# A minibinder against acyl-coenzyme A thioesterase 13

Target, acyl-coenzyme A thioesterase 13: MDGPGESPSYMLNFPPHRVGCCRYQGHVKVKMEVTEELLNPPGTLHGGCTATLVDIVTTSALVATERAHPGVSVDLIVSYLAAAHPGDTIVIDGSVLRSGRTLAYTRADIFRKKDNLLIATAQHTKAFPASKNK

Starting binder: GPPGGIYVELDFDSLADLQLLHVLLQLAVGDDPSAEAAGRRLAEDYPEVRERAEKIIRVMEELSGERGAAFIAFVREGLAAFDEVAAEWAREQ

Structure prediction before any mutation:
């Protein structure tokens, strides 16, 4: 994962931890190329696709915590800051800001890898409904 | 102290593969009827979909190494759950 082109500040291992401590927050980066099937009619990355990427990556970050539960979406807010074009490589950087007993707050930023231009920024609030008991 | 968390890097061929990952994560939890319904729709193409899921897992293993192992293990639990959904669907046909 962290061999090619990574930033040292984000490349920390999650310690194996099974019991009752929420000291560690989930952090997931996804790299992908903007391909033709991801475009809106004007020919840039579709806003709906951006929202879907945010949803998936922030949920993945949440699963990467000790809680390991994706929850259900309450709010997904995306600010579209710049266009991404076919052939661009983007990095979706999702992280958990806080995970409480009933709610978790996550964020994602999307960067164009070539120059780190911020394509979009987003927040995603997840709820943990009352679980089936055992 | 340093920021905690699991670092996972993914390189997907298509949005459909990322959406498949999403379904697998929700199936791993097992408490979302909409995930089970999505899994049943995917089960119609089970051999191909399972192969795509294994490819996604292999790519995650290659790019993430040991740092992604816990996340990938959870995805494999989702794949096992998908296998069960697919087997159930096949018996109903």
């Amino acid at each position: 994962m962290d061999g090619p082109g990574e930033s040292p500040s984000y490349m920390l291992n999650f310690p194996p931890h099974r019991v009752g401590c929420c000291r560690y927050q989930g952090h997931v980066k996804v790299k992908m190329e903007v391909t033709e099937e991801l475009l809106n009619p004007p020919g840039t990355l579709h806003g709906g696709c951006t929202a879907t990427l945010v949803d998936i990556v922030t949920t993945s970050a949440l699963v990467a915590t000790e809680r390991a539960h994706p929850g259900v979406s309450v709010d997904l807010i995306v600010s579209y800051l710049a266009a991404a074009h076919p052939g661009d490589t983007i990095v979706i950087d999702g992280s958990v800001l806080r995970s409480g007993r009933t709610l978790a707050y996550t964020r994602a930023d999307i960067f164009r890898k070539k120059d780190n231009l911020l394509i979009a920024t987003a927040q995603h609030t997840k709820a943990f409904p009352a679980s089936k008991n055992k | 102290g340093p920021p905690g968390g699991i670092y996972v890097e993914l390189d997907f061929d298509s949005l459909a593969d990322l959406q498949l990952l999403h379904v697998l994560l929700q199936l791993a939890v097992g408490d979302d009827p909409s995930a089970e319904a999505a899994g049943r729709r995917l089960a119609e193409d089970y051999p191909e979909v399972r192969e795509r899921a294994e490819k996604i897992i292999r790519v995650m293993e290659e790019l993430s190494g040991e740092r992604g192992a816990a996340f990938i293990a959870f995805v494999r639990e989702g794949l096992a759950a998908f296998d069960e959904v697919a087997a159930e669907w096949a018996r109903e046909q």

All structures and outcomes here are computed predictions of the interface, and none rests on an experiment.

## The binder's helices

Round 1 tests S64W in helix 2 of the starting binder, and predicted binding is reduced. Binder Ser64 has no lasting contact with the target, and with tryptophan there the complex cannot be modelled reliably. The bulky ring may disturb the binder's own packing, but no contact explains the result. The starting design remains the current lead.

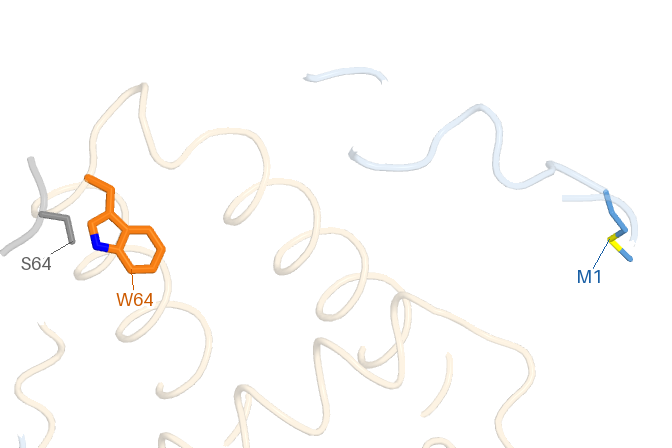
S64W, with the old side chain in gray, the new one in orange and target Met1 in blue. Only one of the repeated predictions is pictured each time, with dashes for its possible hydrogen bonds; the text counts only contacts that most of the models share.

In round 2, F74L in helix 3 leaves predicted binding essentially unchanged. Binder Phe74 rests against target Val63, and leucine keeps that contact while the binder settles into a different position. The aromatic ring seems dispensable for covering this small hydrophobic side chain. The substitution is not kept.

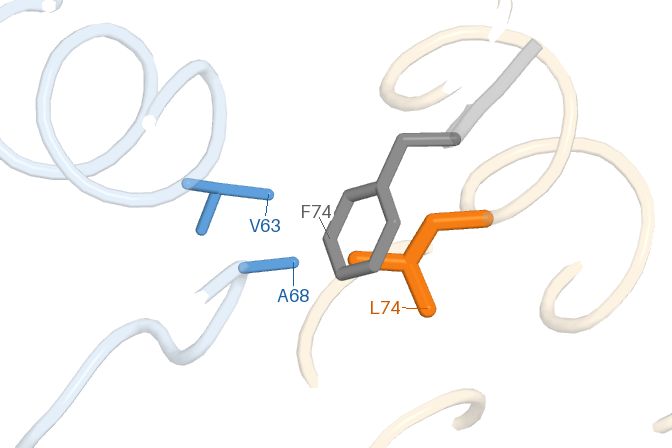
F74L, shown with target Val63 and Ala68.

Round 3 places L18D in helix 1, and predicted binding is greatly reduced. Binder Leu18 lies against Ile56 on a target helix, whereas the aspartate variant has no dependable placement on the target. Aspartate is shorter and charged, so it probably gives up hydrophobic packing while forcing a carboxylate away from water. Leu18 stays.

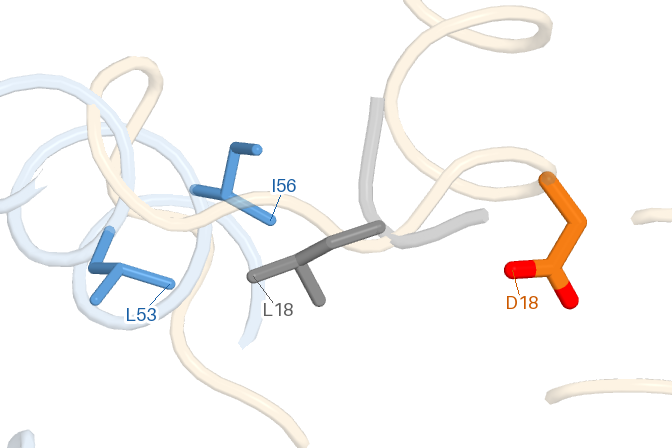
L18D laid onto the current lead's pose, with target Leu53 and Ile56.

With L25M, farther along helix 1, predicted binding is about the same in round 4. Binder Leu25 touches target Ser60, and the longer, more flexible methionine also reaches target Thr59 and Val63. Elsewhere, binder Phe74 picks up target Ala68 and Pro70. The wider contact brings no clear benefit, perhaps because holding a flexible side chain still has its own cost, and the lead keeps leucine.

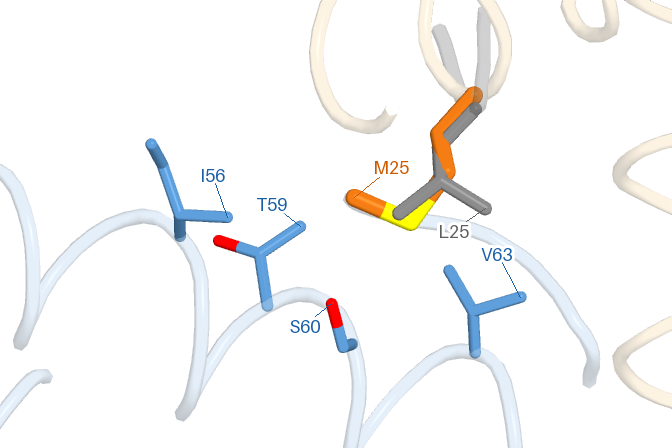
L25M among target Ile56, Thr59, Ser60 and Val63.

Round 5 tries F71M in helix 3, with no appreciable change in predicted binding. Binder Phe71 covers target Ser60 and Val63. In a shifted pose, methionine meets target Ser60 and Ala64. A sizeable nonpolar side chain can apparently stand in for the ring on this stretch of helix, but it offers no advantage and is not carried forward.

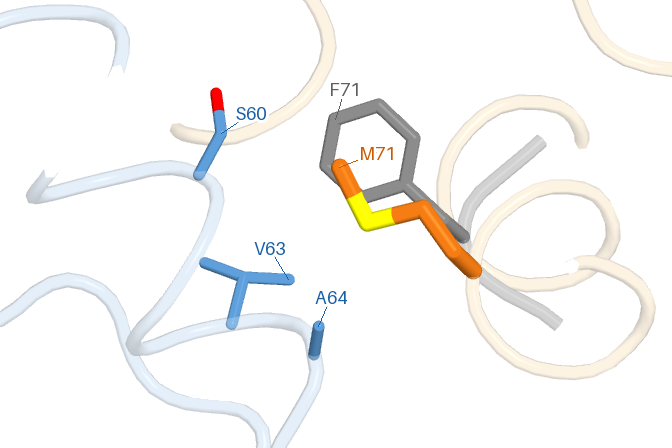
F71M beside target Ser60, Val63 and Ala64.

Round 6 makes M60L in helix 2, and predicted binding is improved. Neither methionine nor leucine at this binder position stays in contact with the target. The binder does reposition, however, and its Phe74 gains a contact with target Ala68. The effect is probably indirect, with the less flexible leucine perhaps adjusting how the binder's helices fit together. The M60L variant becomes the current lead.

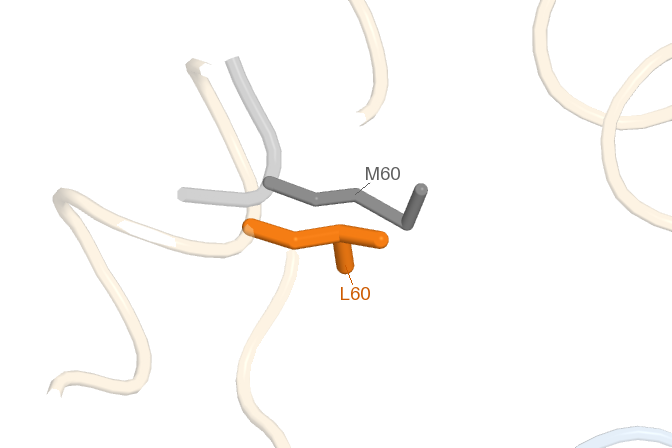
M60L, with no target residue near enough to be drawn.

On that background, F74V in helix 3 improves predicted binding in round 7. Binder Phe74 now touches both Val63 and Ala68 of the target, and valine retains only the Val63 contact. As with leucine in round 2, an aliphatic side chain appears sufficient. Valine may fit the space more easily, although the contacts alone do not explain the gain. The current lead becomes M60L+F74V.

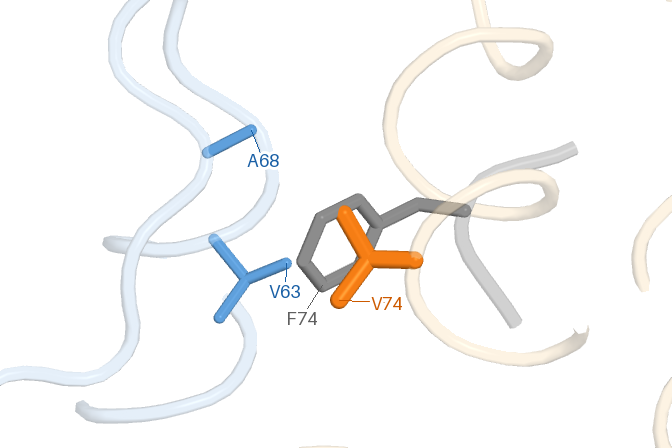
F74V next to target Val63 and Ala68.

Round 8 returns to helix 1 with L18Q, which sharply reduces predicted binding. In the lead, binder Leu18 spans Val30 on the target's strand and Ile56 on its helix. Glutamine keeps Ile56 but loses Val30, and a new backbone hydrogen bond between binder Val8 and target His27 does not compensate. Since a neutral amide and a charged aspartate both fare badly, this site seems to need a hydrophobic side chain. Leucine is retained.

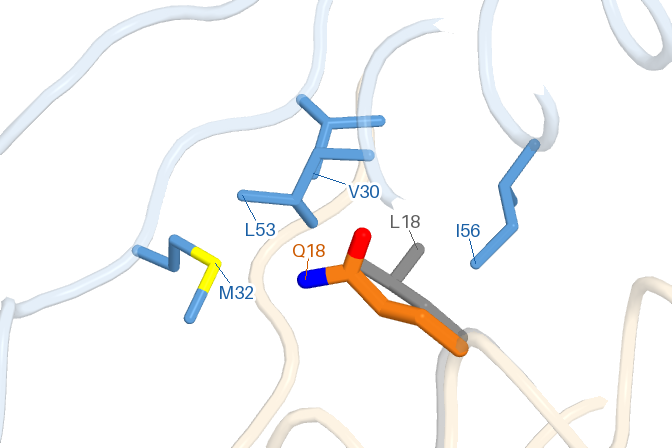
L18Q surrounded by target Val30, Met32, Leu53 and Ile56.

## The binder's strand and the interface margins

E9R, in the binder's strand, reduces predicted binding in round 9. Binder Glu9 only grazes target Lys29, Lys31 and Lys113. With arginine the pose changes, and the new side chain brushes target Ser9 and Tyr10 instead. Binder Leu10 loses its backbone hydrogen bonds to target Lys29 and Lys31, and binder Asp11 no longer rests against Lys31. A positive charge is plausibly repelled by these lysines, pulling the paired strands apart. The lead keeps Glu9.

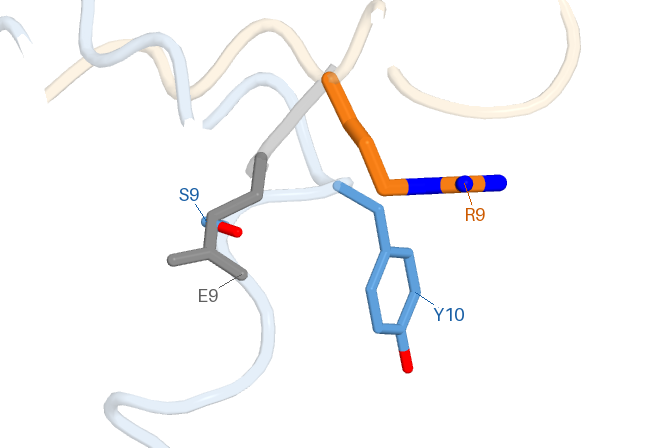
E9R with target Ser9 and Tyr10, the old binder laid onto the new pose.

Round 10 introduces G5F in the binder's N-terminal loop, and predicted binding is effectively unchanged. Binder Gly5 makes glancing contact with target Ala64, and phenylalanine is just as loosely associated with target Gln25. The binder moves, and its Asp11 loses the salt bridge to target Lys31. The ring seems to find no pocket to fill, and the substitution is set aside.

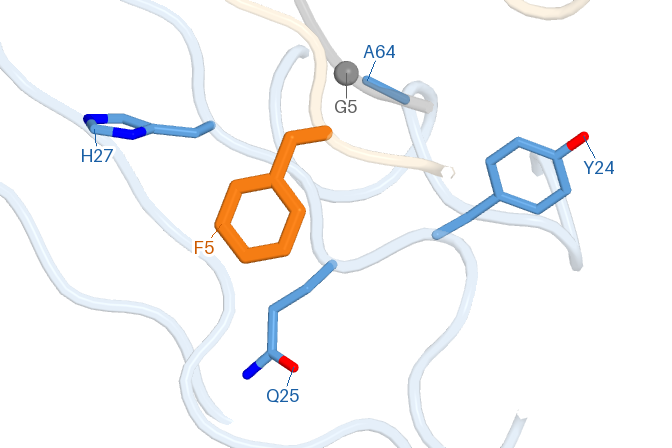
G5F with target Tyr24, Gln25, His27 and Ala64.

For R67D in helix 3, round 11 shows no real change in predicted binding. Binder Arg67 has no persistent partner on the target, while aspartate, in an altered pose, skims target Phe14 and Tyr24. This charge reversal probably matters little because neither side chain is closely engaged. Arg67 stays.

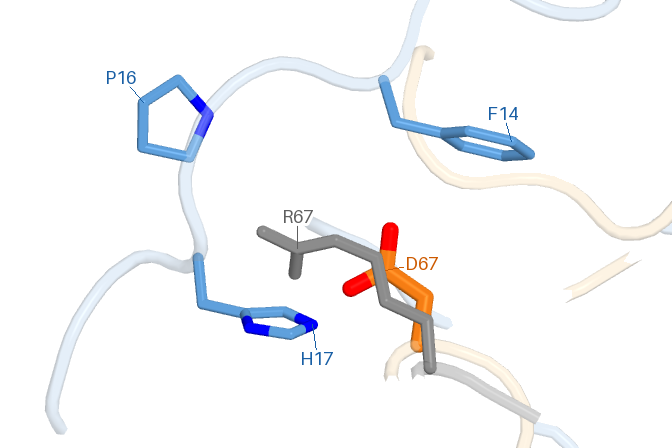
R67D, shown with target Phe14, Pro16 and His17.

Round 12 puts P3L in the N-terminal loop, and predicted binding is reduced. Binder Pro3 scarcely reaches target Tyr24, whereas leucine settles against target Val19 as the binder shifts. Binder Tyr7 now meets target Asn13, and binder Glu9 both touches and hydrogen-bonds to target Ser9. Meanwhile, backbone hydrogen bonds disappear between binder Ile6 and target His27, and between binder Leu10 and target Lys29 and Lys31. The new contacts appear to be a poor trade for strand pairing, and the variant is dropped.

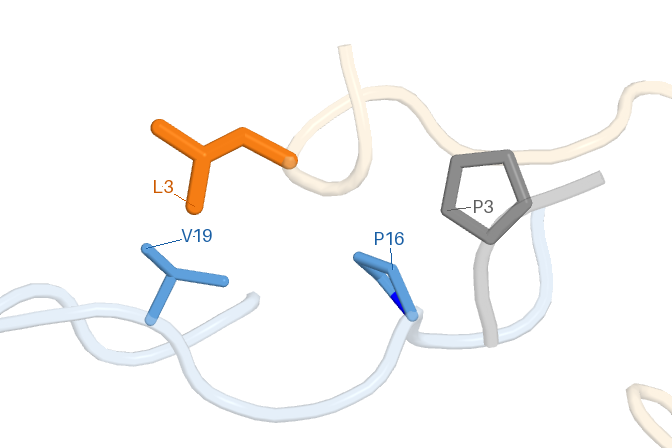
P3L with target Pro16 and Val19, the old binder superimposed on the new pose.

## The target loop at His69 and Pro70

Round 13 tests V29A at the end of helix 1, and predicted binding is improved. Binder Val29 sits against target His69 and Pro70, and alanine keeps both partners, so the contacts give no direct explanation. A methyl group may fit more comfortably against this loop, and alanine also favors a helix more than the beta-branched valine does. The current lead is now M60L+F74V+V29A.

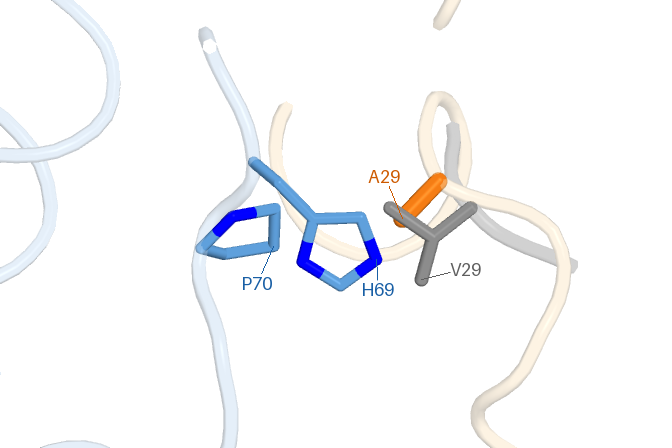
V29A facing target His69 and Pro70.

## The paired strands and the neighboring target helix

In round 14, D11S in the binder's strand leaves predicted binding much as it was. Binder Asp11 lies against target Lys31 and forms a salt bridge with it. Serine makes only faint contact with that lysine, and the pose shifts. As round 10 also suggests, the salt bridge seems to contribute little, as is common for ion pairs that compete with water. The lead retains Asp11.

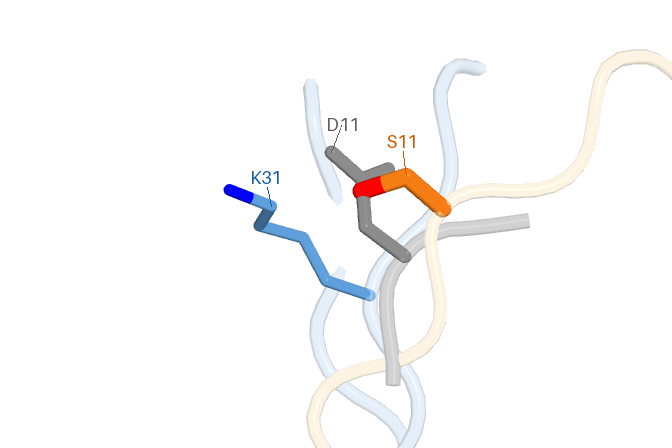
D11S beside target Lys31.

F71P in helix 3 strongly reduces predicted binding in round 15. In the current lead, binder Phe71 covers target Ser60, Val63 and Ala64, and proline loses Ser60. As the binder moves, its Ile6 leaves target Ala64, its Ala29 leaves target His69, and its Phe12 loses a backbone hydrogen bond to target Lys31. New contacts from binder His22 to target Asp55 and from binder Val74 to target Ala68 do not make up for this. Proline has less reach and no backbone amide hydrogen, so it may both thin the packing and distort the helix. Phe71 stays.

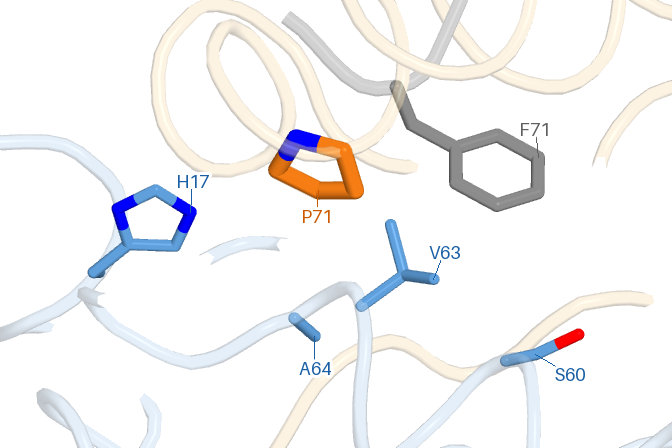
F71P with target His17, Ser60, Val63 and Ala64.

Round 16 makes F12V at the end of the binder's strand, which improves predicted binding. Binder Phe12 forms a backbone hydrogen bond with target Lys31, and valine keeps it while also nestling against target Met32. Along the strand, binder Ile6 gains target Thr65 and binder Val8 gains target Val28, although binder Leu10 loses its side-chain contact with target Val30. Compact and well suited to strands, valine may let the two chains lie together more evenly. The current lead becomes M60L+F74V+V29A+F12V.

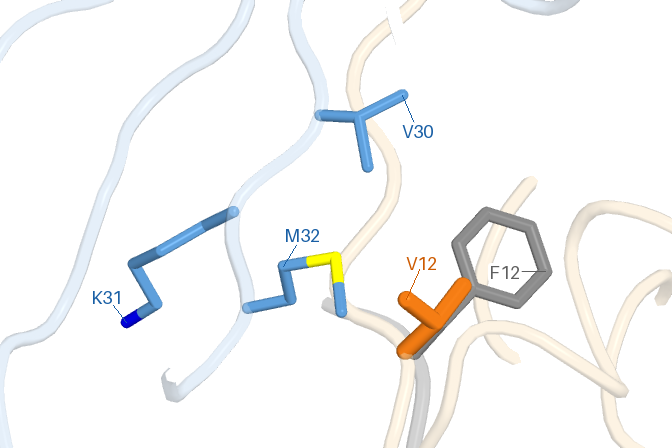
F12V alongside target Val30, Lys31 and Met32.

With V8L in the same strand, predicted binding is reduced in round 17. Binder Val8 touches target Val28 and makes backbone hydrogen bonds to target His27 and Lys29. Leucine keeps the Val28 contact and the bond to Lys29 but loses the bond to His27. The pose shifts, and binder Ile6 parts from target Thr65. The longer side chain, which lacks valine's beta branch, may push this end of the strand out of alignment. Val8 is retained.

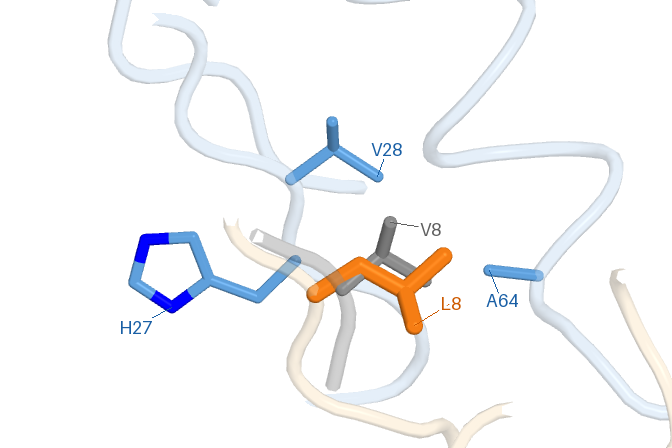
V8L with target His27, Val28 and Ala64.

Round 18 tries F71H in helix 3, and predicted binding is greatly reduced. Where binder Phe71 lies across target Ser60, Val63 and Ala64, histidine hydrogen-bonds to Ser60 and touches Ala64 but loses Val63. Binder Ile6 also loses target Thr65. Methionine gave up Val63 without penalty in round 5, on an earlier lead, so that loss alone is an unlikely cause. More plausibly, the polar ring is costly to bury and its hydrogen bond does not repay the cost. The substitution is not kept.

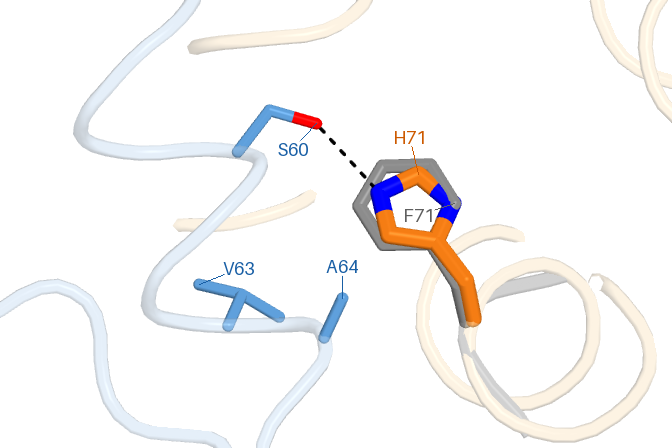
F71H against target Ser60, Val63 and Ala64.

## The whole interface

The best design overall is the lead from round 16, which carries F12V+V29A+M60L+F74V. Its predicted binding is greatly improved over the starting design, and its interface is modelled with confidence.

Final binder: GPPGGIYVELDVDSLADLQLLHVLLQLAAGDDPSAEAAGRRLAEDYPEVRERAEKIIRVLEELSGERGAAFIAVVREGLAAFDEVAAEWAREQ

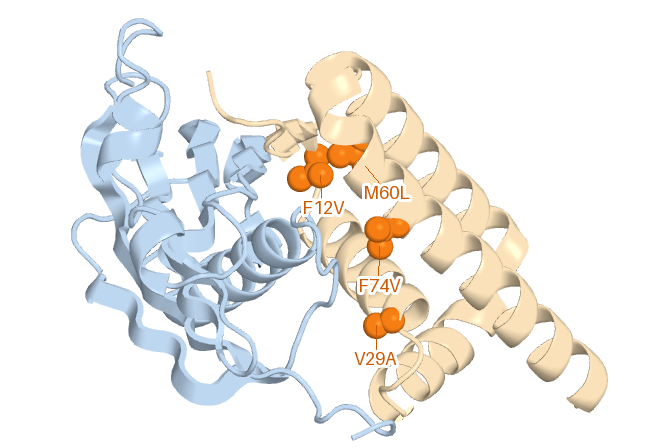
The final complex, with the target in pale blue, the binder in pale orange and the side chains from F12V+V29A+M60L+F74V as orange spheres.

The predictions favor a binder that pairs a strand with target His27 to Lys31, through the backbones of binder Ile6, Val8, Leu10 and Val12. Compact, beta-branched side chains suit this strand, with valine preferred to leucine at binder position 8 and to phenylalanine at 12. Binder position 9, near the target's lysines, does better with glutamate than arginine, while the salt bridge from binder Asp11 appears optional.

Against the target helix from Ile56 to Ala64, the predictions favor hydrophobic anchors: leucine at binder position 18, reaching target Val30 and Ile56, and a large nonpolar residue such as phenylalanine or methionine at binder position 71. Leucine and methionine serve about equally at binder position 25. Smaller side chains are preferred nearby, with binder Val74 on target Val63 and binder Ala29 on target His69 and Pro70. Away from the contact surface, the binder benefits from leucine at position 60.

The changes to avoid in the binder, on these predictions, are polar or charged groups at its hydrophobic anchors, proline at position 71, tryptophan at position 64, and substitutions that gain peripheral contacts at the expense of backbone pairing.